The target is an FeS cluster biogenesis domain-containing protein, or possibly one domain of it. Its binding site is made mostly of loops, with a short stretch of helix and a little strand surface.

Target sequence: MLNIKFTDNAVDYLKRREILDKILILITDDGGGKYSIQGGSCSMGAHFSIIWLDKVDPDYPVKIANEQNVKIYTSDFDKTMLGPNMVMDYNAGSLSLSSDEGLLDGSVDIGNGAALLKANKNVQMGINRQC

The starting design is a helical minibinder of 92 residues: SDVYEKYRDKLADKGARILRVLAIHLFRGLSKEKKYKLADIFERGREELKAASREQRAEVFRKYAEELFAVAGVSDEQEKESLIAGIAQHVN

Structure prediction before any mutation:
Amino acid sequence: MLNIKFTDNAVDYLKRREILDKILILITDDGGGKYSIQGGSCSMGAHFSIIWLDKVDPDYPVKIANEQNVKIYTSDFDKTMLGPNMVMDYNAGSLSLSSDEGLLDGSVDIGNGAALLKANKNVQMGINRQC
Amino acid sequence: SDVYEKYRDKLADKGARILRVLAIHLFRGLSKEKKYKLADIFERGREELKAASREQRAEVFRKYAEELFAVAGVSDEQEKESLIAGIAQHVN
Repeated sequence: MLNIKFTDNAVDYLKRREILDKILILITDDGGGKYSIQGGSCSMGAHFSIIWLDKVDPDYPVKIANEQNVKIYTSDFDKTMLGPNMVMDYNAGSLSLSSDEGLLDGSVDIGNGAALLKANKNVQMGINRQC
Repeated sequence: SDVYEKYRDKLADKGARILRVLAIHLFRGLSKEKKYKLADIFERGREELKAASREQRAEVFRKYAEELFAVAGVSDEQEKESLIAGIAQHVN
């Protein structure tokens, strides 16, 4: 079962961003998906993004279990790229995501899902991302 | 004299992380079907790296990295070297 812990710092940060109560999805941000954040995924590191939504997206049906009552989901595809016993932490201006296998992303991005869908229409039609 | 040998120790210690980053980087511009193939290769590579002795990990990594490159259509040796080196240098 896929699970995550949000540290108190991460919860506080999500609350300050006013997204703690939203539907969140955790994605592998490859620059080409409908929720990819343009300009944020050009680094050589692994990139994961938290995308907030006002409603559930059926393309992301996999619930990520947590004890912080955060409504967070992913896809079967993204689940493959994640790890067990994940931890989301916030420190010194950055969200980080780790698992039992080590650090996954030291600078997790946050995106507005509705805004990204509008901005990324061509990406949803299979157009390649440019760096 | 090749990039896998140059980063042998880093690949032995961080191979699964580097392989994950490589797979995600290579998703760019690929069809859904090919992305699934890369994810499958990564999953198999992660498990074999976990099972391998430290001395075997660079060769295990090479095997799976070359599978990723083949599916992604990356054949240029300099591009492969740049990607591996860049990721290995980035991963702490």

All structures and changes in binding described here are predictions, not measurements. Each variant makes one swap in the binder and is compared with the running best, initially the starting design.

## Variant 1: Arg20Lys

On binder helix 1, Arg20 hydrogen-bonds to the backbone of target Met81, forms a salt bridge with target Glu101 and rests against target Leu104. Would the Arg20Lys variant be predicted to bind more weakly than the running best, or more strongly?

Result: More weakly, most likely. No reliable bound arrangement emerges. Lysine keeps the charge but probably cannot reproduce arginine's reach and hydrogen bonding.

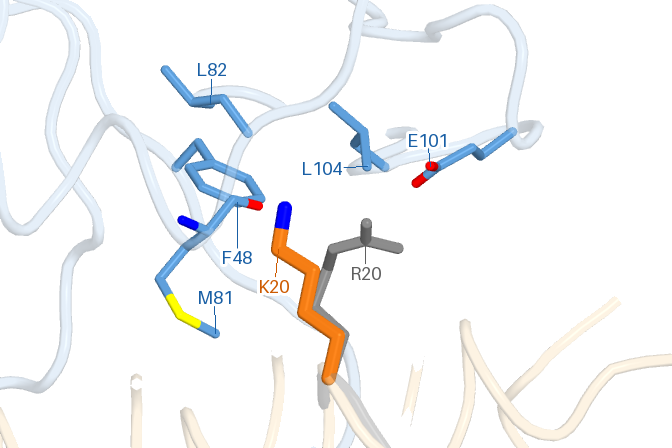
Arg20Lys overlaid on the earlier pose, with the old side chain gray, the new one orange, and target residues including Met81, Glu101 and Leu104 blue. The close-ups each come from a single predicted structure, whose polar contacts are dashed; some don't hold up in repeat predictions, and the text doesn't count them.

## Variant 2: Ile87Ala

Ile87, on binder helix 4, lies against Met44 in a target loop. Does Ile87Ala give better predicted affinity than the running best has?

Result: Yes, better predicted affinity, and the swap is kept. Alanine only grazes target Met44, while binder Val21 trades target Ala46 for Met44 and binder Ile24 picks up Ala46. The smaller side chain may let this loop settle against helix 1.

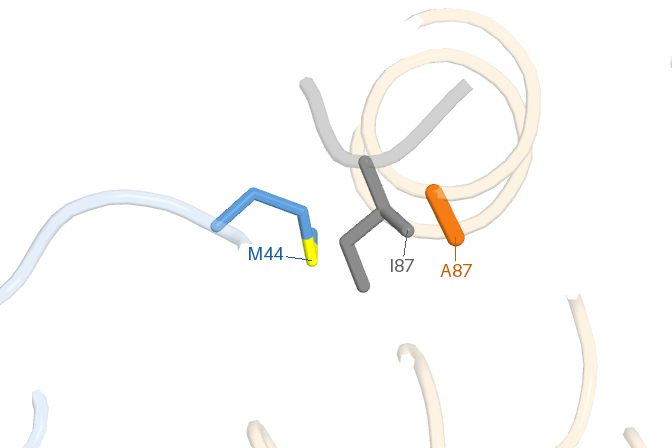
Ile87Ala beside target Met44.

## Variant 3: Ile24Tyr

Ile24, on binder helix 1, nestles among target Thr28, Ala46, Phe48 and Met81. How would you rate Ile24Tyr: helps, hurts, or neutral?

Result: It hurts predicted binding badly, leaving no dependable model of the complex. Tyrosine's ring and polar hydroxyl probably do not fit this largely nonpolar patch.

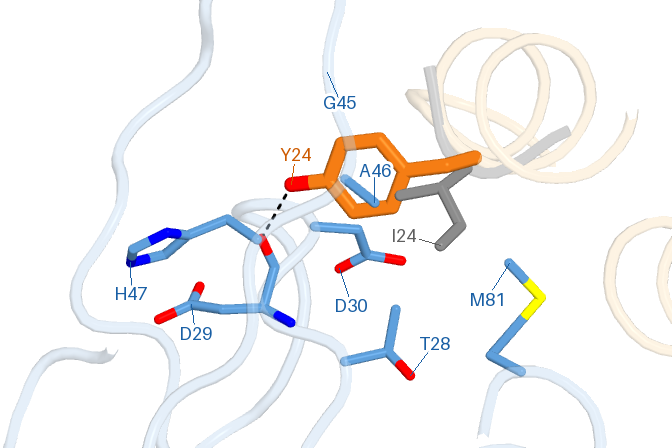
Ile24Tyr with target Thr28, Ala46, Met81 and their neighbors.

## Variant 4: Ala72Ile

Ala72, on binder helix 3, has no lasting contact with the target. Does the Ala72Ile variant outperform the running best in modelled binding?

Result: No, it is predicted to underperform. Isoleucine makes no lasting contact either, yet binder Ile24 loses target Phe48 and binder Phe27 loses target Thr28. The effect seems indirect, and its cause is unclear.

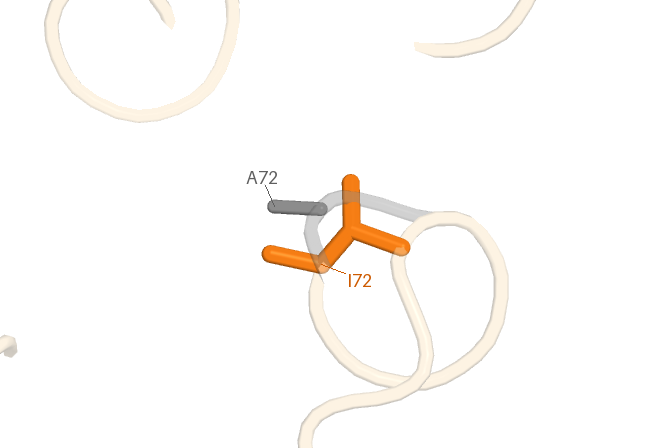
Ala72Ile, with no target residue close enough to draw.

## Variant 5: His25Ile

His25, on binder helix 1, leans on target Met44. Would you expect the His25Ile variant to bind more weakly or more strongly?

Result: More weakly, the prediction suggests. Isoleucine meets target Gly45 instead. Binder Val21 also loses target Met44, and binder Arg46 its salt bridge to target Glu101, so the branched side chain may shift how the binder sits.

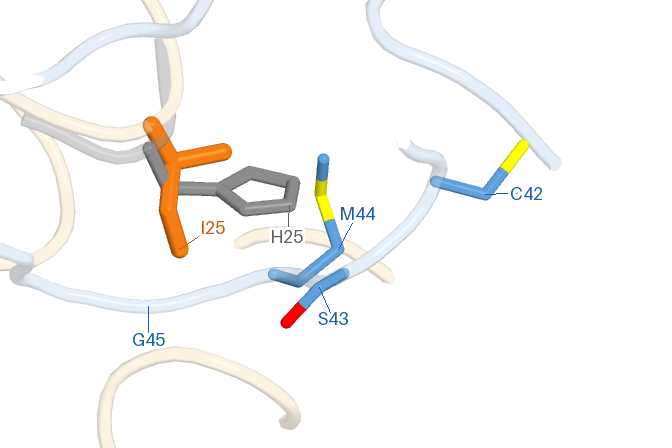
His25Ile by the target loop from Cys42 to Gly45.

## Variant 6: Lys35Arg

Lys35, on binder helix 2, forms a salt bridge with target Asp30 and touches target Phe77. Does Lys35Arg improve computed affinity?

Result: No, computed affinity is poorer. Arginine preserves both interactions. Elsewhere, binder Arg28 gains a hydrogen bond and binder Arg17 leaves target Glu101, a mixed picture that does not clearly explain the decline.

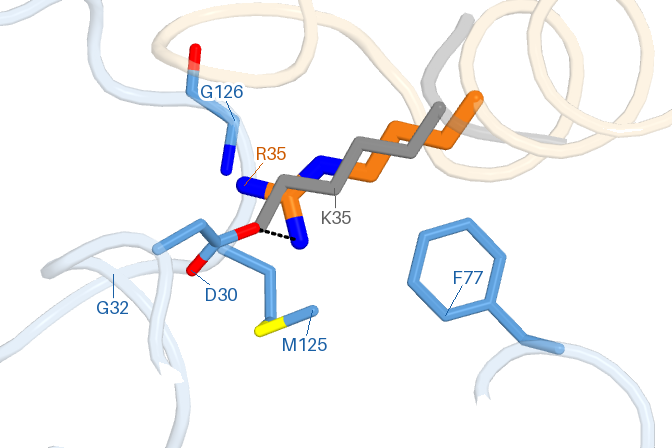
Lys35Arg near target Asp30, Gly32 and Phe77.

## Variant 7: Ala87Val

Binder Ala87 just brushes target Met44. Does Ala87Val help, hurt, or make no difference?

Result: It hurts predicted binding. Valine makes fuller contact with target Met44, but binder Val21 loses its own. Like the original isoleucine, valine may hold the methionine away from helix 1.

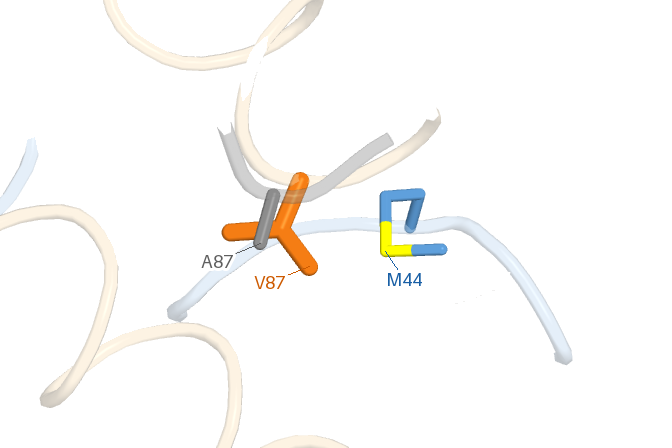
Ala87Val beside target Met44.

## Variant 8: Ala39Leu

Ala39, on binder helix 2, sits against Phe77 of the target helix. Is the Ala39Leu variant expected to outperform the running best?

Result: No, it is expected to underperform. Leucine reaches target Phe77, Thr80 and Met81, but binder Phe27 loses target Thr28 and binder Arg17 loses target Glu101. The added bulk may wedge the surfaces apart.

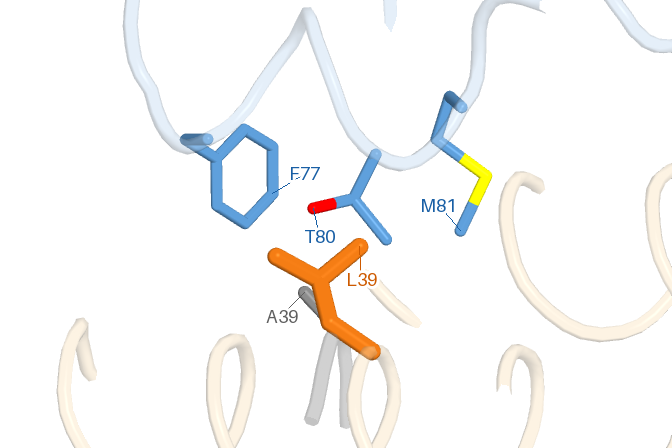
Ala39Leu facing target Phe77, Thr80 and Met81.

## Variant 9: Arg28Glu

Arg28, in a binder loop, hydrogen-bonds to the backbone of target Ser41. It also lies against target Arg129, bonding to it through its own backbone. Would the Arg28Glu variant show weaker or stronger predicted binding?

Result: Weaker, most likely. Glutamate forms a salt bridge and a hydrogen bond with target Arg129, but the Ser41 bond disappears, as does packing elsewhere on target Thr28 and Phe48. The new charge pair apparently cannot repay those losses.

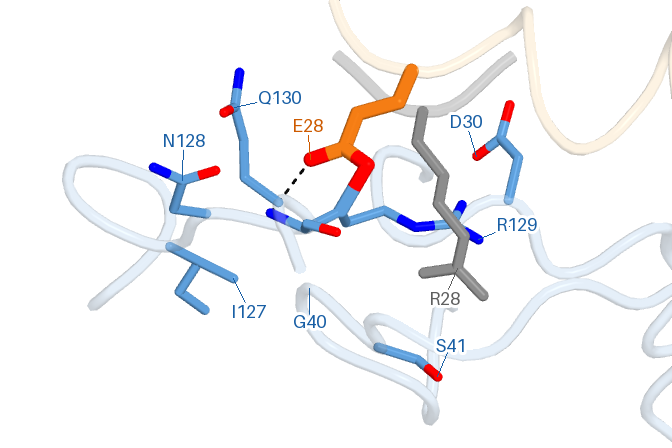
Arg28Glu among target residues including Asp30, Ser41 and Arg129.

## Variant 10: Ala87Glu

Binder Ala87 makes only glancing contact with target Met44. Does Ala87Glu give better modelled affinity?

Result: No, poorer modelled affinity. Glutamate presses on target Met44 and hydrogen-bonds to the backbone of target Gly45, while binder Val21 slips from Met44 back to target Ala46. Size seems to matter more here than polarity.

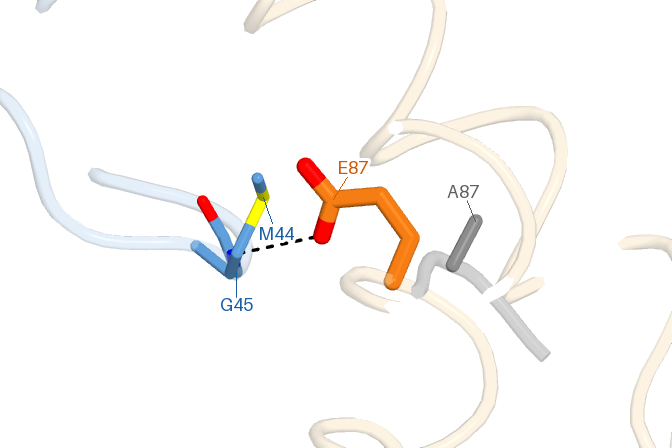
Ala87Glu with target Met44 and Gly45.

## Variant 11: Arg20Met

Binder Arg20 links the target's Met81 backbone, Glu101 and Leu104. How does Arg20Met rate: helpful, harmful, or neutral?

Result: Harmful to predicted binding. Methionine lies against target Phe48 and Leu104 but makes neither polar interaction. Together with the lysine variant, this suggests that neither charge nor a long nonpolar chain alone replaces arginine.

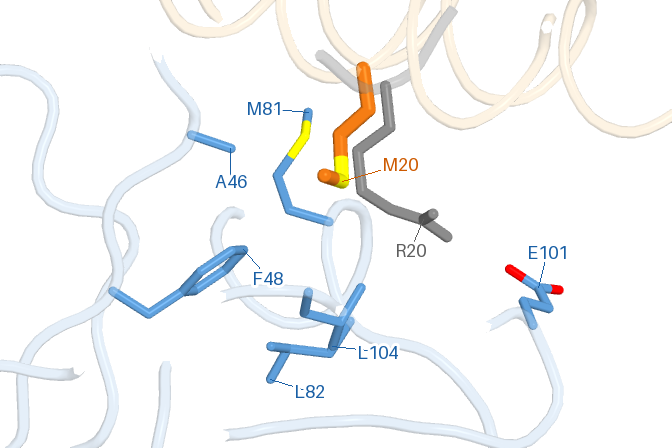
Arg20Met near target Phe48, Met81, Glu101 and Leu104.

## Variant 12: Phe27Met

Phe27, at the end of binder helix 1, contacts target Thr28, Asp30, Phe77 and Met81. Does the Phe27Met variant outperform the running best in predicted binding?

Result: Yes, it is predicted to outperform by a wide margin, and Met27 is carried forward with Ala87. Methionine gives up target Thr28 but keeps the other partners, while binder Lys35 and Arg46 add packing against target Asp30 and Glu101, respectively. A flexible chain may fit more snugly than the rigid ring.

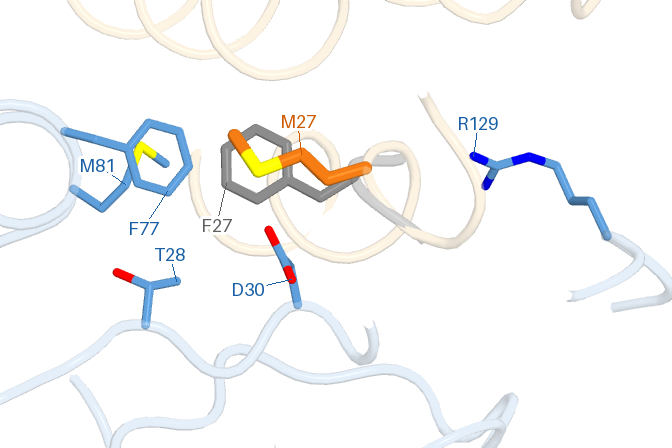
Phe27Met amid target Thr28, Asp30, Phe77, Met81 and Arg129.

## Variant 13: Phe42Thr

Phe42, on binder helix 2, rests on target Met81. Would the Phe42Thr variant be expected to bind more weakly or more strongly?

Result: Far more weakly, by prediction, and the binder cannot be placed with confidence. Small, polar threonine probably leaves a gap beside target Met81 and may also loosen the binder's own core.

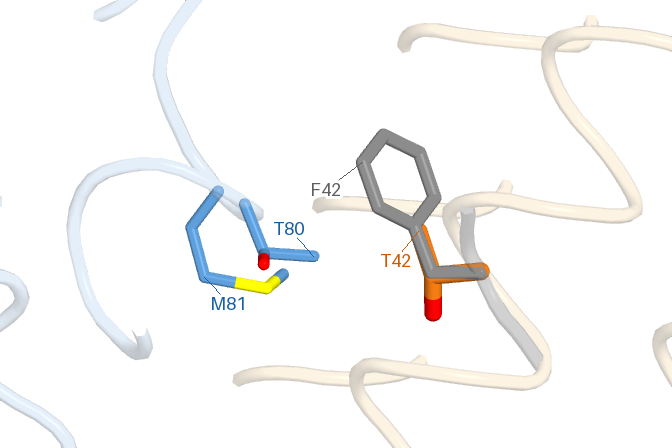
Phe42Thr overlaid on the earlier pose, with target Thr80 and Met81.

## Variant 14: Ala23Lys

Ala23, on binder helix 1, scarcely reaches target Met81. Does Ala23Lys bring better predicted affinity?

Result: No, much poorer predicted affinity, with no trustworthy bound structure. There may be no room for a long, charged side chain here. Light contact need not mean free space.

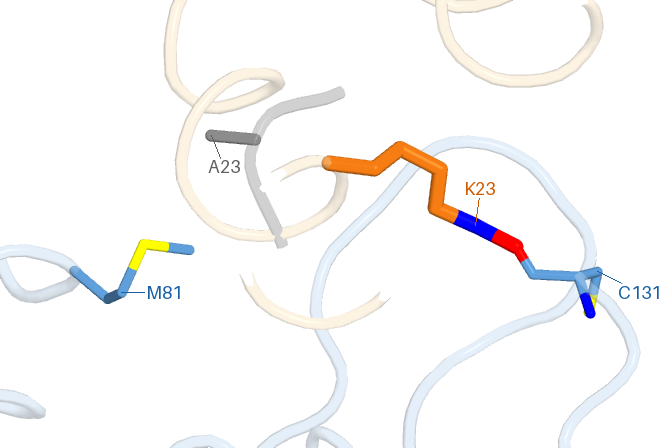
Ala23Lys with target Met81 and Cys131.

## Variant 15: His90Met

His90, on binder helix 4, touches target Met44 and Gly45 and hydrogen-bonds to the Met44 backbone. What is your rating of His90Met: helps, hurts, or neutral?

Result: About neutral for predicted binding, so His90 stays. Methionine retains only the packing against target Met44, which suggests that the hydrogen bond is dispensable.

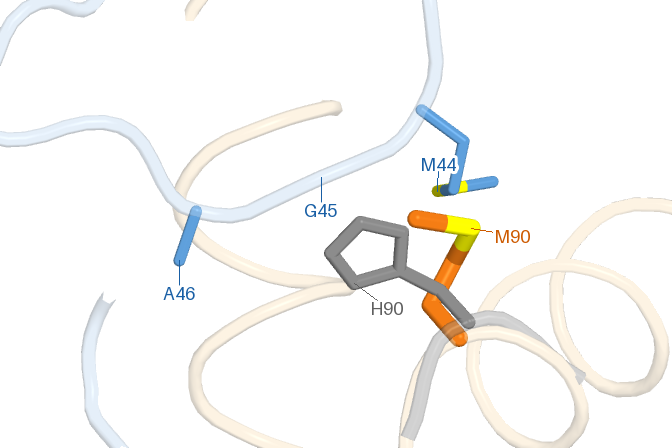
His90Met beside target Met44, Gly45 and Ala46.

## Variant 16: Ala87Val with Met27

The running best now carries Met27, and its Ala87 still skims target Met44. Does the Ala87Val variant outperform it?

Result: No, it underperforms in modelled binding. Valine again engages target Met44 while binder Val21 loses it, so the preference for a small residue appears to hold with either side chain at binder position 27.

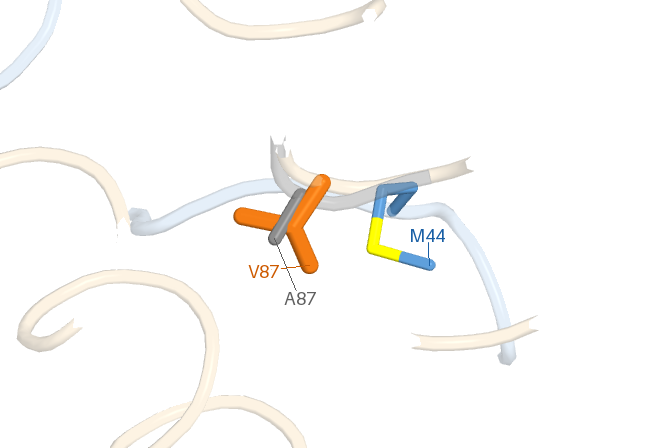
Ala87Val next to target Met44.

## Variant 17: Arg46Pro

Arg46, on binder helix 2, hydrogen-bonds to the backbones of target Thr80 and Leu82 and lies against target Glu101 in a salt bridge. Would predicted binding be weaker or stronger with Arg46Pro?

Result: Far weaker, most likely. No convincing complex is predicted. Proline cannot supply these polar interactions and probably distorts the helix too.

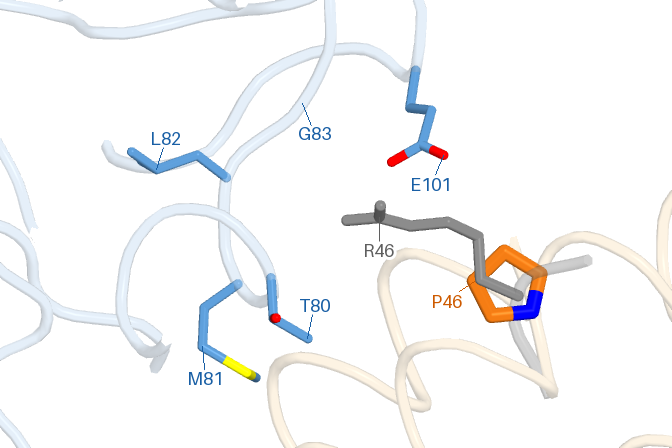
Arg46Pro overlaid on the earlier pose, near target Thr80, Leu82 and Glu101.

## Variant 18: Gly86Phe

Gly86, on binder helix 4, hardly meets target Met44. Does Gly86Phe raise computed affinity above that of the running best?

Result: No, computed affinity falls. The ring contacts target Met44 and Gly45, but binder Val21 and His90 both lose their packing on Met44. As at binder position 87, bulk seems to displace existing contacts.

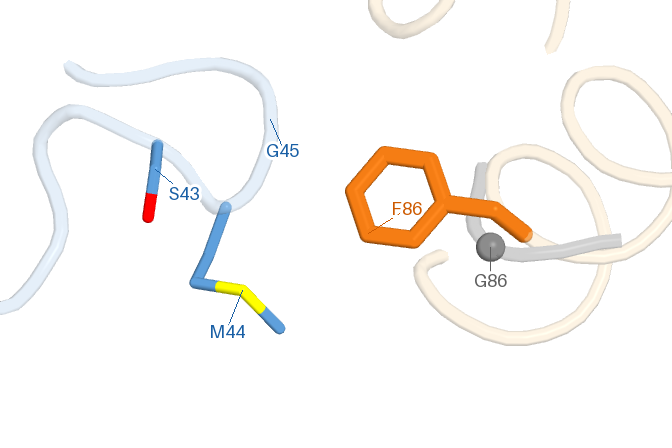
Gly86Phe with target Ser43, Met44 and Gly45.

## Variant 19: Ala16Ile

Ala16, on binder helix 1, has no persistent target contact. Would you call Ala16Ile helpful, harmful, or neutral?

Result: Helpful to predicted binding, and the swap is kept. Isoleucine reaches target Glu101, and binder Arg17 gains contact with target Gly102. The larger side chain probably extends the edge of the interface.

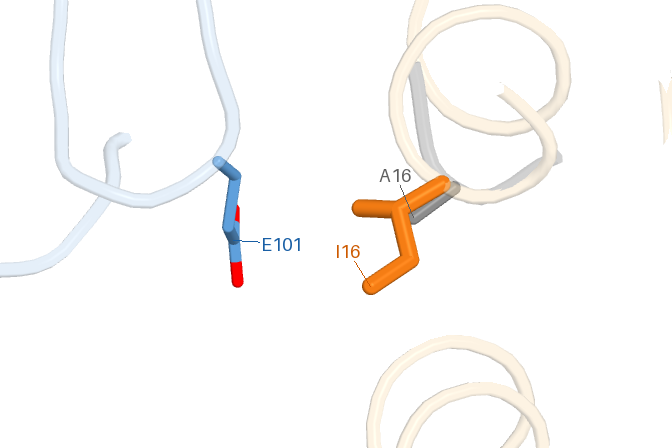
Ala16Ile beside target Glu101.

## The overall best

The best design combines Ile87Ala, Phe27Met and Ala16Ile, and is predicted to bind far better than the start, with a confidently modelled interface.

Its sequence is: SDVYEKYRDKLADKGIRILRVLAIHLMRGLSKEKKYKLADIFERGREELKAASREQRAEVFRKYAEELFAVAGVSDEQEKESLIAGAAQHVN

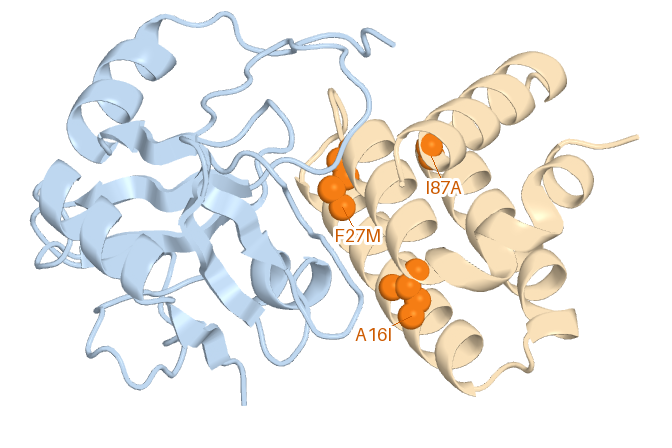
The whole final complex, with the target pale blue, the binder pale orange and side chains that differ from the start as orange spheres.

## What this target wants

The predictions favor a nonpolar center around target Phe77 and Met81, supplied by binder Ile24, flexible Met27, and aromatic Tyr36 and Phe42. Nearby binder positions 23 and 39 do better with alanine than with the larger residues tried.

Around that center, they favor particular positive side chains. Binder Arg20 and Arg46 pair with target Glu101 while bonding to the target backbone, binder Lys35 pairs with target Asp30, and binder Arg28 holds the backbone of target Ser41. Binder Ile16 adds packing at the edge.

Target Met44 appears best accommodated by binder Val21 and His25, with histidine or methionine at binder position 90 and small residues at 86 and 87.

The predictions argue against crowding that loop, forcing bulk or charge into the center, shrinking binder Phe42, or replacing the anchoring arginines, especially with proline in a helix. An added contact is best judged together with the contacts it displaces.